# Reading an antibody interface with thioredoxin

The target was thioredoxin from Acroporidae: MLEFEGSEKEYEHILKSYPDKLLVIDFFAEWCGPCRHMKPCLRECDEKYPEIVIVKVDVDANEAVANKENIEVMPTFIFYKNGMKLGEFSGSSKEALMNKIQEFLNDK

The starting antibody Fv, numbered sequentially along each chain: VH: EVKLLESGPGLVQPSQTLSLTCTVSGFSLTKSGVSWVRQPPGKGLEWIAAIEKDGDKEYNSALKSRLSINRDTSKSQVFLKMNSLQTEDTAIYFCTRDKKSDGPDYWGPGTMVTVSS VL: DIQMTQSPPSLSASLGDKVTITCQASQDVRRYLAWYQQKPGKAPRQLIRYAILPPLGTPSRFSGSGSGRDFSFSISNVASEDIASYYCLQYNTLSTFGAGTKLEIK

Here is the predicted structure of the unmutated complex.
Amino acid sequence: MLEFEGSEKEYEHILKSYPDKLLVIDFFAEWCGPCRHMKPCLRECDEKYPEIVIVKVDVDANEAVANKENIEVMPTFIFYKNGMKLGEFSGSSKEALMNKIQEFLNDK
Amino acid sequence: EVKLLESGPGLVQPSQTLSLTCTVSGFSLTKSGVSWVRQPPGKGLEWIAAIEKDGDKEYNSALKSRLSINRDTSKSQVFLKMNSLQTEDTAIYFCTRDKKSDGPDYWGPGTMVTVSS
Amino acid sequence: DIQMTQSPPSLSASLGDKVTITCQASQDVRRYLAWYQQKPGKAPRQLIRYAILPPLGTPSRFSGSGSGRDFSFSISNVASEDIASYYCLQYNTLSTFGAGTKLEIK
């Protein structure tokens, strides 16, 4: 999994660097218990789906990016493909995350 | 601005212990790890040791028995020791910022270590 | 431990050529592979990380591809400033450099 640290410009660069891959952007905080509980699921998804790229964004280290995406609840997962936002969901449901990944991988 | 600077003895004798210091600025050792990489003259790069942001240590398997990596986070310093030096340990030694997701991204200029009688 | 087999060990190109360097890992390293450029007497410079991600500001003529065990690095439109040695690095399990590729201009 990629751990992001950088500017908004670097964030936008990453969103476009993986053509034809589903980007799963995980906005988290170290103080967030539900965020930590999702780590094993994220690792499993990263290993199971070669068509995805998981990018972790610590909101405390990346305030500008978190503000740009209007992150208010953690964890929040935002889905991108070819620089275009496909959707988002907030919460710690492993099933919901995997269902969203499968939905966006199958739907173009 | 991220910077790393190696310091070391330059010339050492066989069987002695090498002590190297990496002084870092522009980032915290509690947020990013540091690796040591060496390069013998005219040869390729060899990763030798790392200390991660949580303090976990990793060593090149072939060198592990002779290596010790430590840090002082309050002084922004990482230390490498290598025991039982041989002439084959002659190399430029680099320290580099090493994040698990990115690998080595910022490098010091390196310090030359010559092991010779 | 993971061995990295980098090919070719040296490469001669004309200005404007496209060149490709490969690295093969002895085990799956997922996307934890980076590419480095090193000019004589200088520290290495990271050109690609996480298999295909160039740092912001990296010239677009440098590209990486692959995942798992097989990786490629390409330079399109080779320029004289590209004369250097190039190394892959796996950083999935410990870290292992490839042996390097020396690029020269004809």

Every structure and binding effect you will meet here was predicted by computation, and none was measured in a laboratory.

## CDR-H3 and the target's N-terminal end

Let's begin with heavy-chain K99G. The complex formed with this design was predicted to be far looser than with the template, which at this point was the starting antibody. K99, in CDR-H3, had made a salt bridge with the target's E5, and with glycine there the antibody could not be placed reliably on the target. Glycine offers no charge and lets a loop move more freely, and either could have contributed.

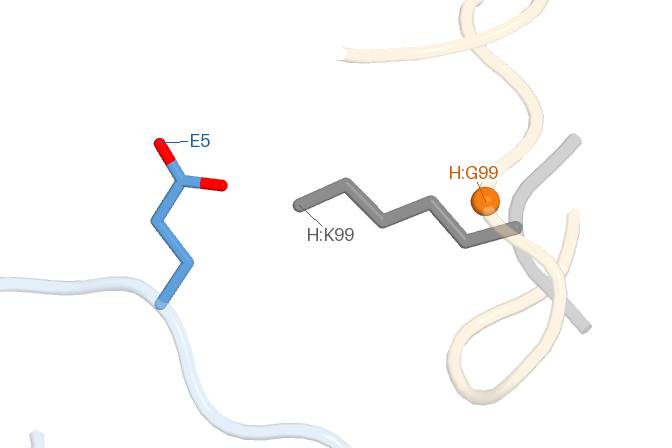
Heavy-chain K99G beside the target's E5, with the old side chain in gray, the new one in orange and target residues in blue. Dashes in these pictures mark polar contacts in a single prediction; only those that persist from model to model count as bonds in the text.

Further along the same loop came heavy-chain D105G, which was expected to leave the antibody better able to bind. Neither the aspartate nor the glycine kept up any contact with the target, so we have to look at the surroundings. Two salt bridges appeared, from heavy-chain R97 to the target's E5 and from light-chain R49 to the target's E10. Perhaps removing a negative charge freed those arginines to face an acidic surface. This design became the template.

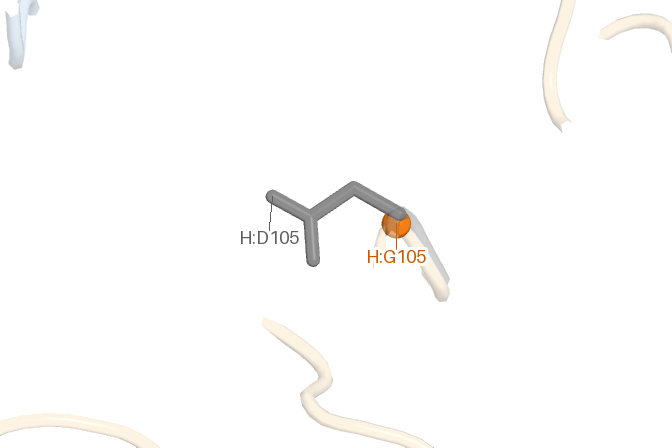
Heavy-chain D105G, with no target residue near enough to be drawn.

Heavy-chain K99N, assessed against the target, gave a large predicted loss in affinity. Again the lysine's salt bridge to the target's E5 gave way to a complex with no dependable arrangement. Asparagine is polar and lacks glycine's unusual flexibility, but it is short and neutral. Taken together, the two replacements suggested that this position needed lysine's charge and reach, and the lysine stayed.

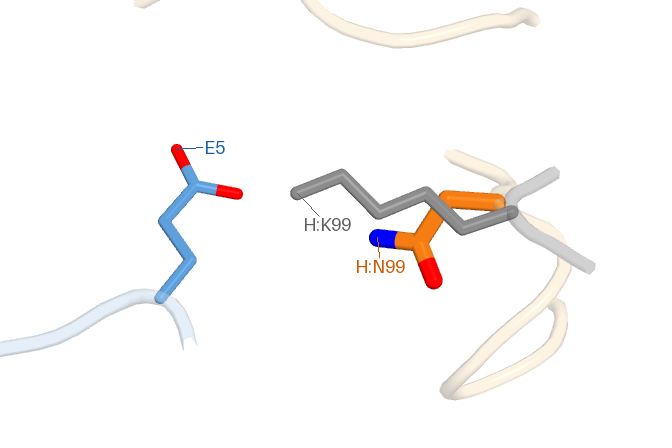
Heavy-chain K99N, shown with the target's E5.

With heavy-chain S101T, the modelled complex was likely much looser than the template's. This CDR-H3 serine had rested against the target's L2 and E3 and formed a hydrogen bond to the backbone of E3. The threonine design had no trustworthy binding geometry. Now, threonine keeps the hydroxyl and adds only a methyl group, so I would infer a snug site, where extra bulk makes that hydrogen bond hard to form. The template was unchanged.

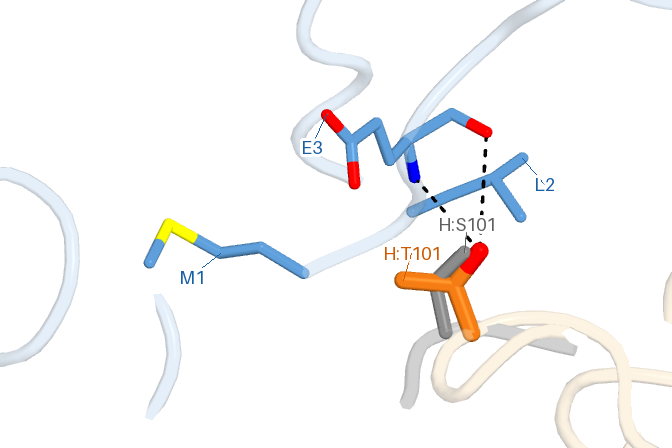
Heavy-chain S101T next to the target's M1, L2 and E3.

Next door, heavy-chain D102I was predicted to leave the antibody far less able to bind. The aspartate had only grazed the target's L2 and E3, yet with isoleucine the position of the antibody became uncertain. So faint a contact does not explain so large an effect. Aspartate often supports turns in loops, and it may have done so here. It was retained.

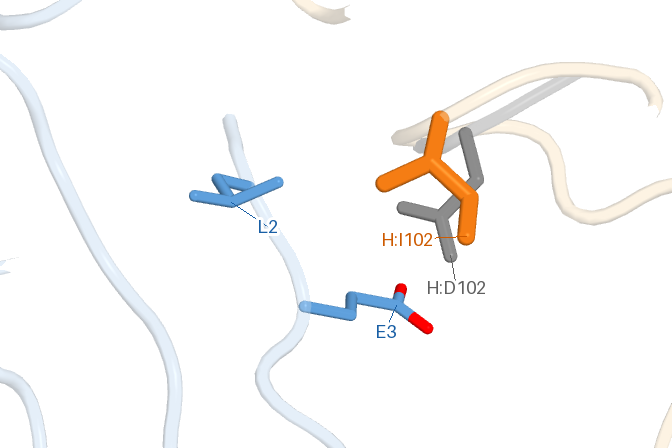
Heavy-chain D102I with the target's L2 and E3.

## CDR-L2 around the target's Y18

On the other chain, light-chain A51F brought a large gain in computed affinity. The alanine, in CDR-L2, had made no lasting contact, whereas the phenylalanine lay against the target's Y18. An aromatic ring can span a gap that a methyl group cannot, and burying it against a tyrosine plausibly supplied the gain. Notice that two salt bridges disappeared along the way, from light-chain R30 to the target's D46 and from light-chain R49 to the target's E10. Even so, this design became the new template.

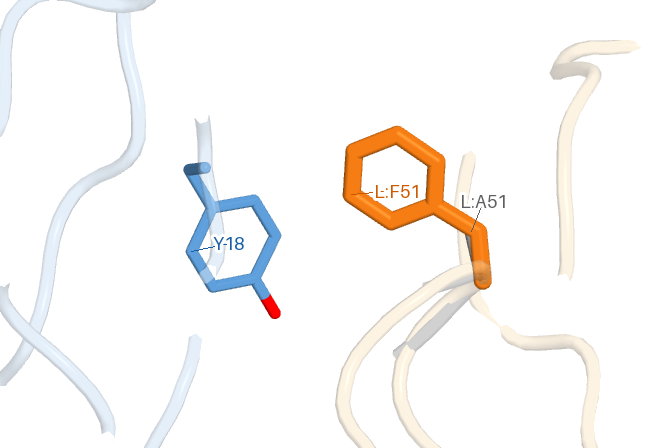
Light-chain A51F alongside the target's Y18.

The complex bearing the neighboring replacement, light-chain I52G, was predicted to be tighter than with that template. The isoleucine had leaned on the target's Y18, and the glycine made no persistent contact at all. But light-chain F51 now reached the target's K21 and V53 as well. Meanwhile light-chain R31, in CDR-L1, formed a salt bridge with the target's D46 and no longer sat close to the like charge of K21. My reading is that a smaller, more flexible neighbor let the ring settle further in. The glycine was carried forward in the template.

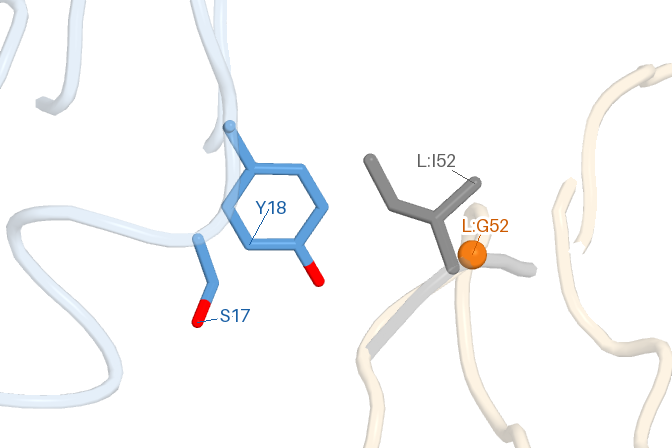
Light-chain I52G near the target's S17 and Y18.

## The loops that meet the target's L2

Back in CDR-H3, heavy-chain D102K was expected to make the antibody much less able to bind. The aspartate's slight brush with the target's L2 and E3 was replaced by an unresolved placement of the whole antibody. You might have thought that lysine would suit the target's nearby E3 and E5. But a positive residue and a hydrophobic one had now fared alike, which hinted that aspartate mattered to the loop's own shape, although the contacts could not establish that. The template kept D102.

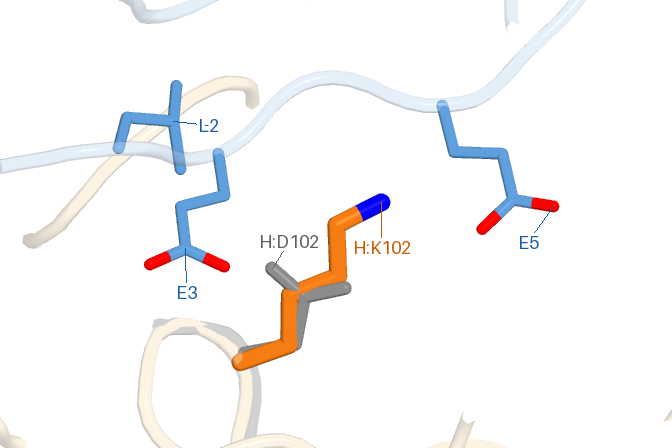
Heavy-chain D102K, laid onto the earlier design's pose, with the target's L2, E3 and E5.

For light-chain L53R, the prediction was a steep loss in affinity. This CDR-L2 leucine had nestled among the target's L2, I14 and Y18, and the arginine design found no convincing way to sit on the target. Those three residues make a largely nonpolar patch. A long, charged side chain probably fitted it poorly and would have been costly to strip of water, so the leucine remained.

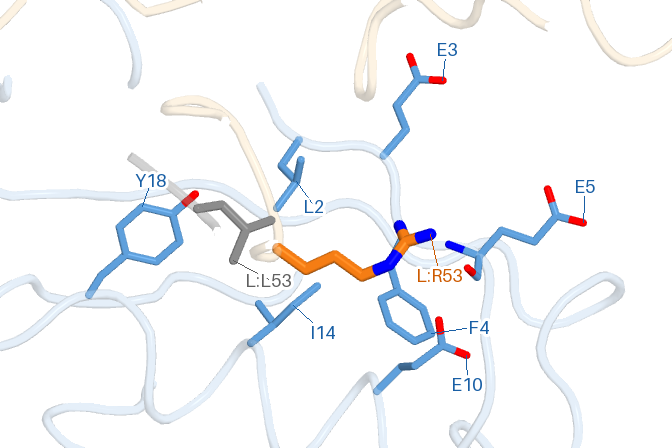
Light-chain L53R, laid onto the earlier design's pose, among target residues including L2, I14 and Y18.

The complex with heavy-chain S101Y was modelled as far looser than the template's. The tyrosine still touched the target's L2 and E3 and added M1, but the serine's hydrogen bond to the E3 backbone was gone. Elsewhere, heavy-chain K53 and R97 gained salt bridges to the target's E3 and E5, respectively. Light-chain R31 also traded a backbone hydrogen bond with the target's P50 for one with D46. So new contacts did not guarantee a better prediction. As with threonine, the likely lesson was that the site needed a small residue with a precisely placed hydroxyl, and serine stayed.

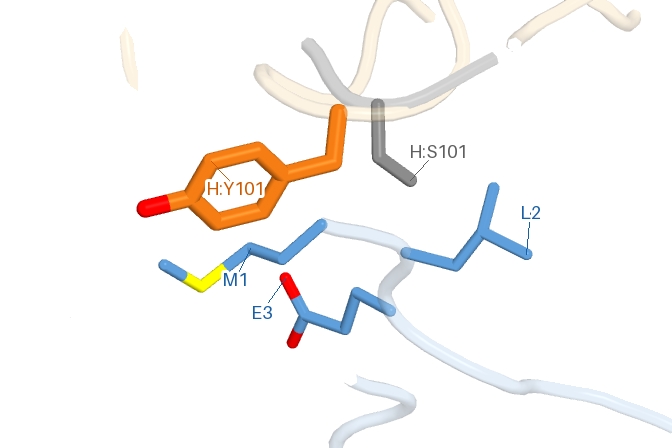
Heavy-chain S101Y against the target's M1, L2 and E3.

## The CDR-L1 and CDR-L2 surface

Light-chain F51Y was predicted to leave the antibody less able to bind. Phenylalanine had contacted the target's Y18, K21 and V53, and tyrosine kept only Y18. Light-chain R31 also lost its salt bridge to the target's D46 and was again close to K21. The sole chemical difference was a hydroxyl, which may have stopped the ring from seating as deeply. The template held on to phenylalanine.

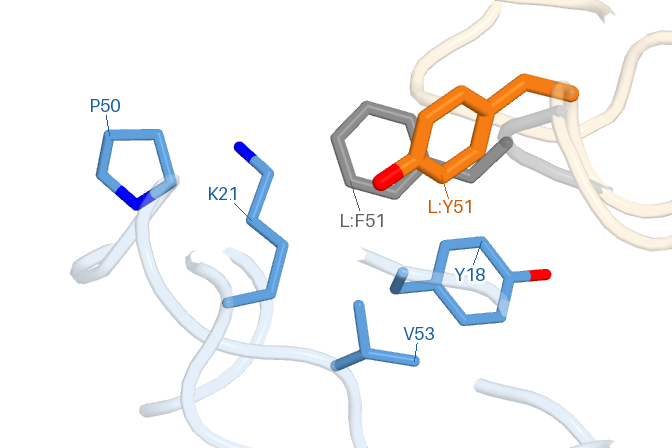
Light-chain F51Y with the target's Y18, K21, P50 and V53.

Light-chain L53F came out with a loss in computed affinity. Where leucine had met the target's L2, I14 and Y18, phenylalanine gave up L2, added H13 and S17, and made a hydrogen bond to Y18 through its own backbone. Heavy-chain S101 lost its hydrogen bond to the target's E3, and light-chain R31 came close to the target's positive K21. The ring seemed to suit this patch better than arginine had, while still shifting the fit. Shape apparently counted along with hydrophobicity, and leucine was kept.

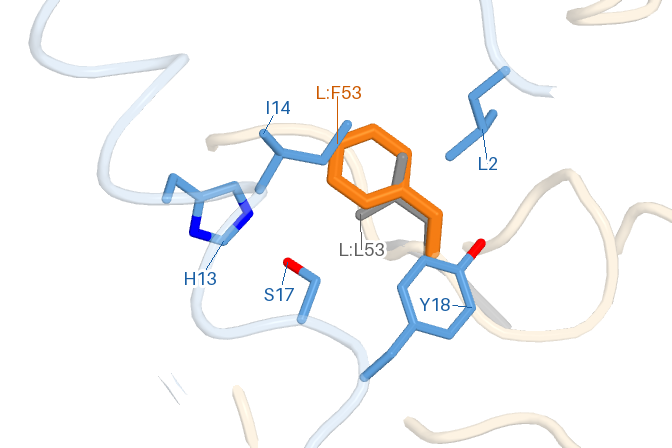
Light-chain L53F beside the target's L2, H13, I14, S17 and Y18.

With light-chain Y32K, in CDR-L1, the predicted complex was much looser than with the template. The tyrosine had formed a hydrogen bond to the backbone of the target's M1, while the lysine made no stable contact. Lysine can donate hydrogen bonds too, but its flexible chain presumably could not hold a polar group in place as the rigid ring had. The replacement was not adopted.

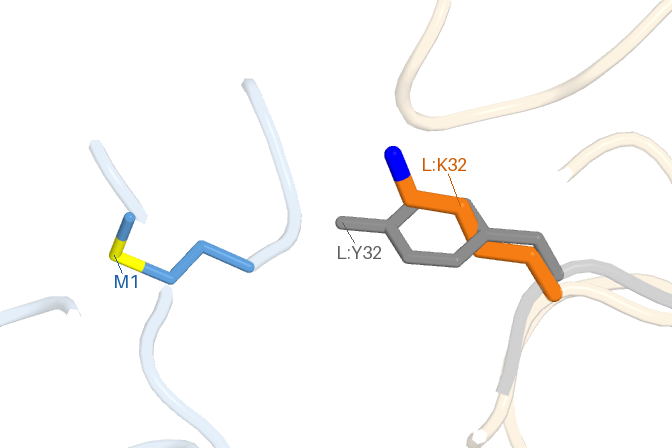
Light-chain Y32K and the target's M1.

Light-chain P55V, in CDR-L2, was expected to leave the antibody less able to bind. Proline and valine each only skimmed the target's H13, so the direct contacts did not account for the difference. Further off, light-chain R31 once more lost the target's D46 and approached K21. Proline restrains the backbone, and releasing it may have altered how the light-chain loops met the target. The template was left as it was.

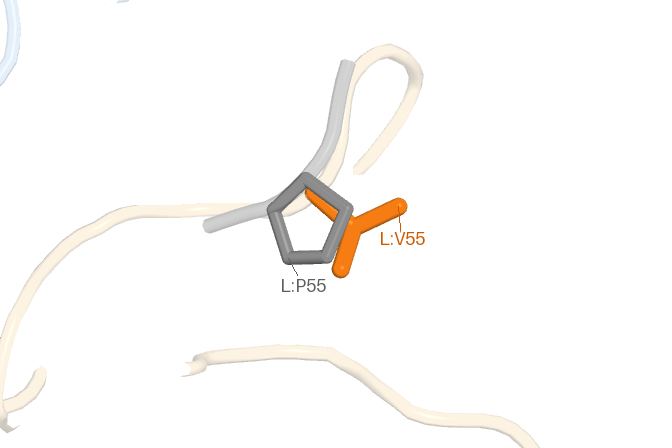
Light-chain P55V, where no target residue lies close enough to be drawn.

Light-chain F51V, set against the target, gave a large predicted drop in affinity. Phenylalanine's contacts with the target's Y18, K21 and V53 all vanished, and valine, like the original alanine, had no consistent partner. Being hydrophobic was apparently not enough. The two short residues fell short of the surface and the two rings reached it, with phenylalanine apparently fitting best. It stayed in the template.

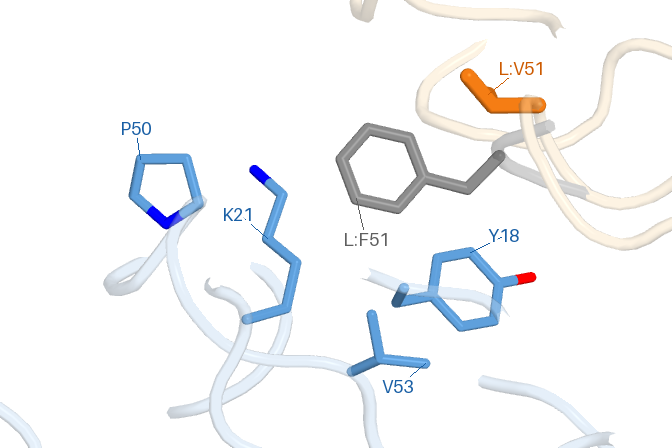
Light-chain F51V, shown with the target's Y18, K21, P50 and V53.

## The interface as a whole

The best design overall carried heavy-chain D105G with light-chain A51F and I52G. It was predicted to bind far better than the starting antibody, and its interface was modelled with confidence.

Its sequences were: VH: EVKLLESGPGLVQPSQTLSLTCTVSGFSLTKSGVSWVRQPPGKGLEWIAAIEKDGDKEYNSALKSRLSINRDTSKSQVFLKMNSLQTEDTAIYFCTRDKKSDGPGYWGPGTMVTVSS VL: DIQMTQSPPSLSASLGDKVTITCQASQDVRRYLAWYQQKPGKAPRQLIRYFGLPPLGTPSRFSGSGSGRDFSFSISNVASEDIASYYCLQYNTLSTFGAGTKLEIK

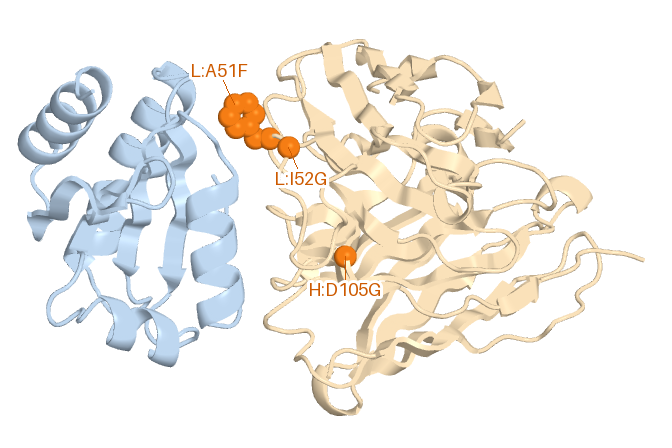
The whole final complex, with the target in pale blue, the antibody in pale orange and the side chains that differ from the start as orange spheres.

So what did this target want from a binder? Around its Y18, the predictions favored nonpolar side chains of the right shape. That meant phenylalanine at light-chain 51, reaching the target's K21 and V53 with glycine beside it at 52, and leucine at light-chain 53, against the target's L2 and I14. At the target's N-terminal end, they favored a positive heavy-chain K99 for E5, a small heavy-chain S101 for the E3 backbone, and light-chain Y32 for the M1 backbone.

The rest of the modelled interface came from light-chain positions that were never varied. R31 paired with the target's D46, Y50 met its M1, L2 and Y18, the backbone of P54 bonded to its H13, and L56 rested on its K9, E10 and H13.

Among residues with little or no direct contact, the predictions favored glycine over aspartate at heavy-chain 105, but keeping heavy-chain D102 and light-chain P55. They argued against removing the charge at heavy-chain 99, enlarging heavy-chain 101, shortening or adding a hydroxyl to light-chain F51, and putting a charge or a ring in place of light-chain L53.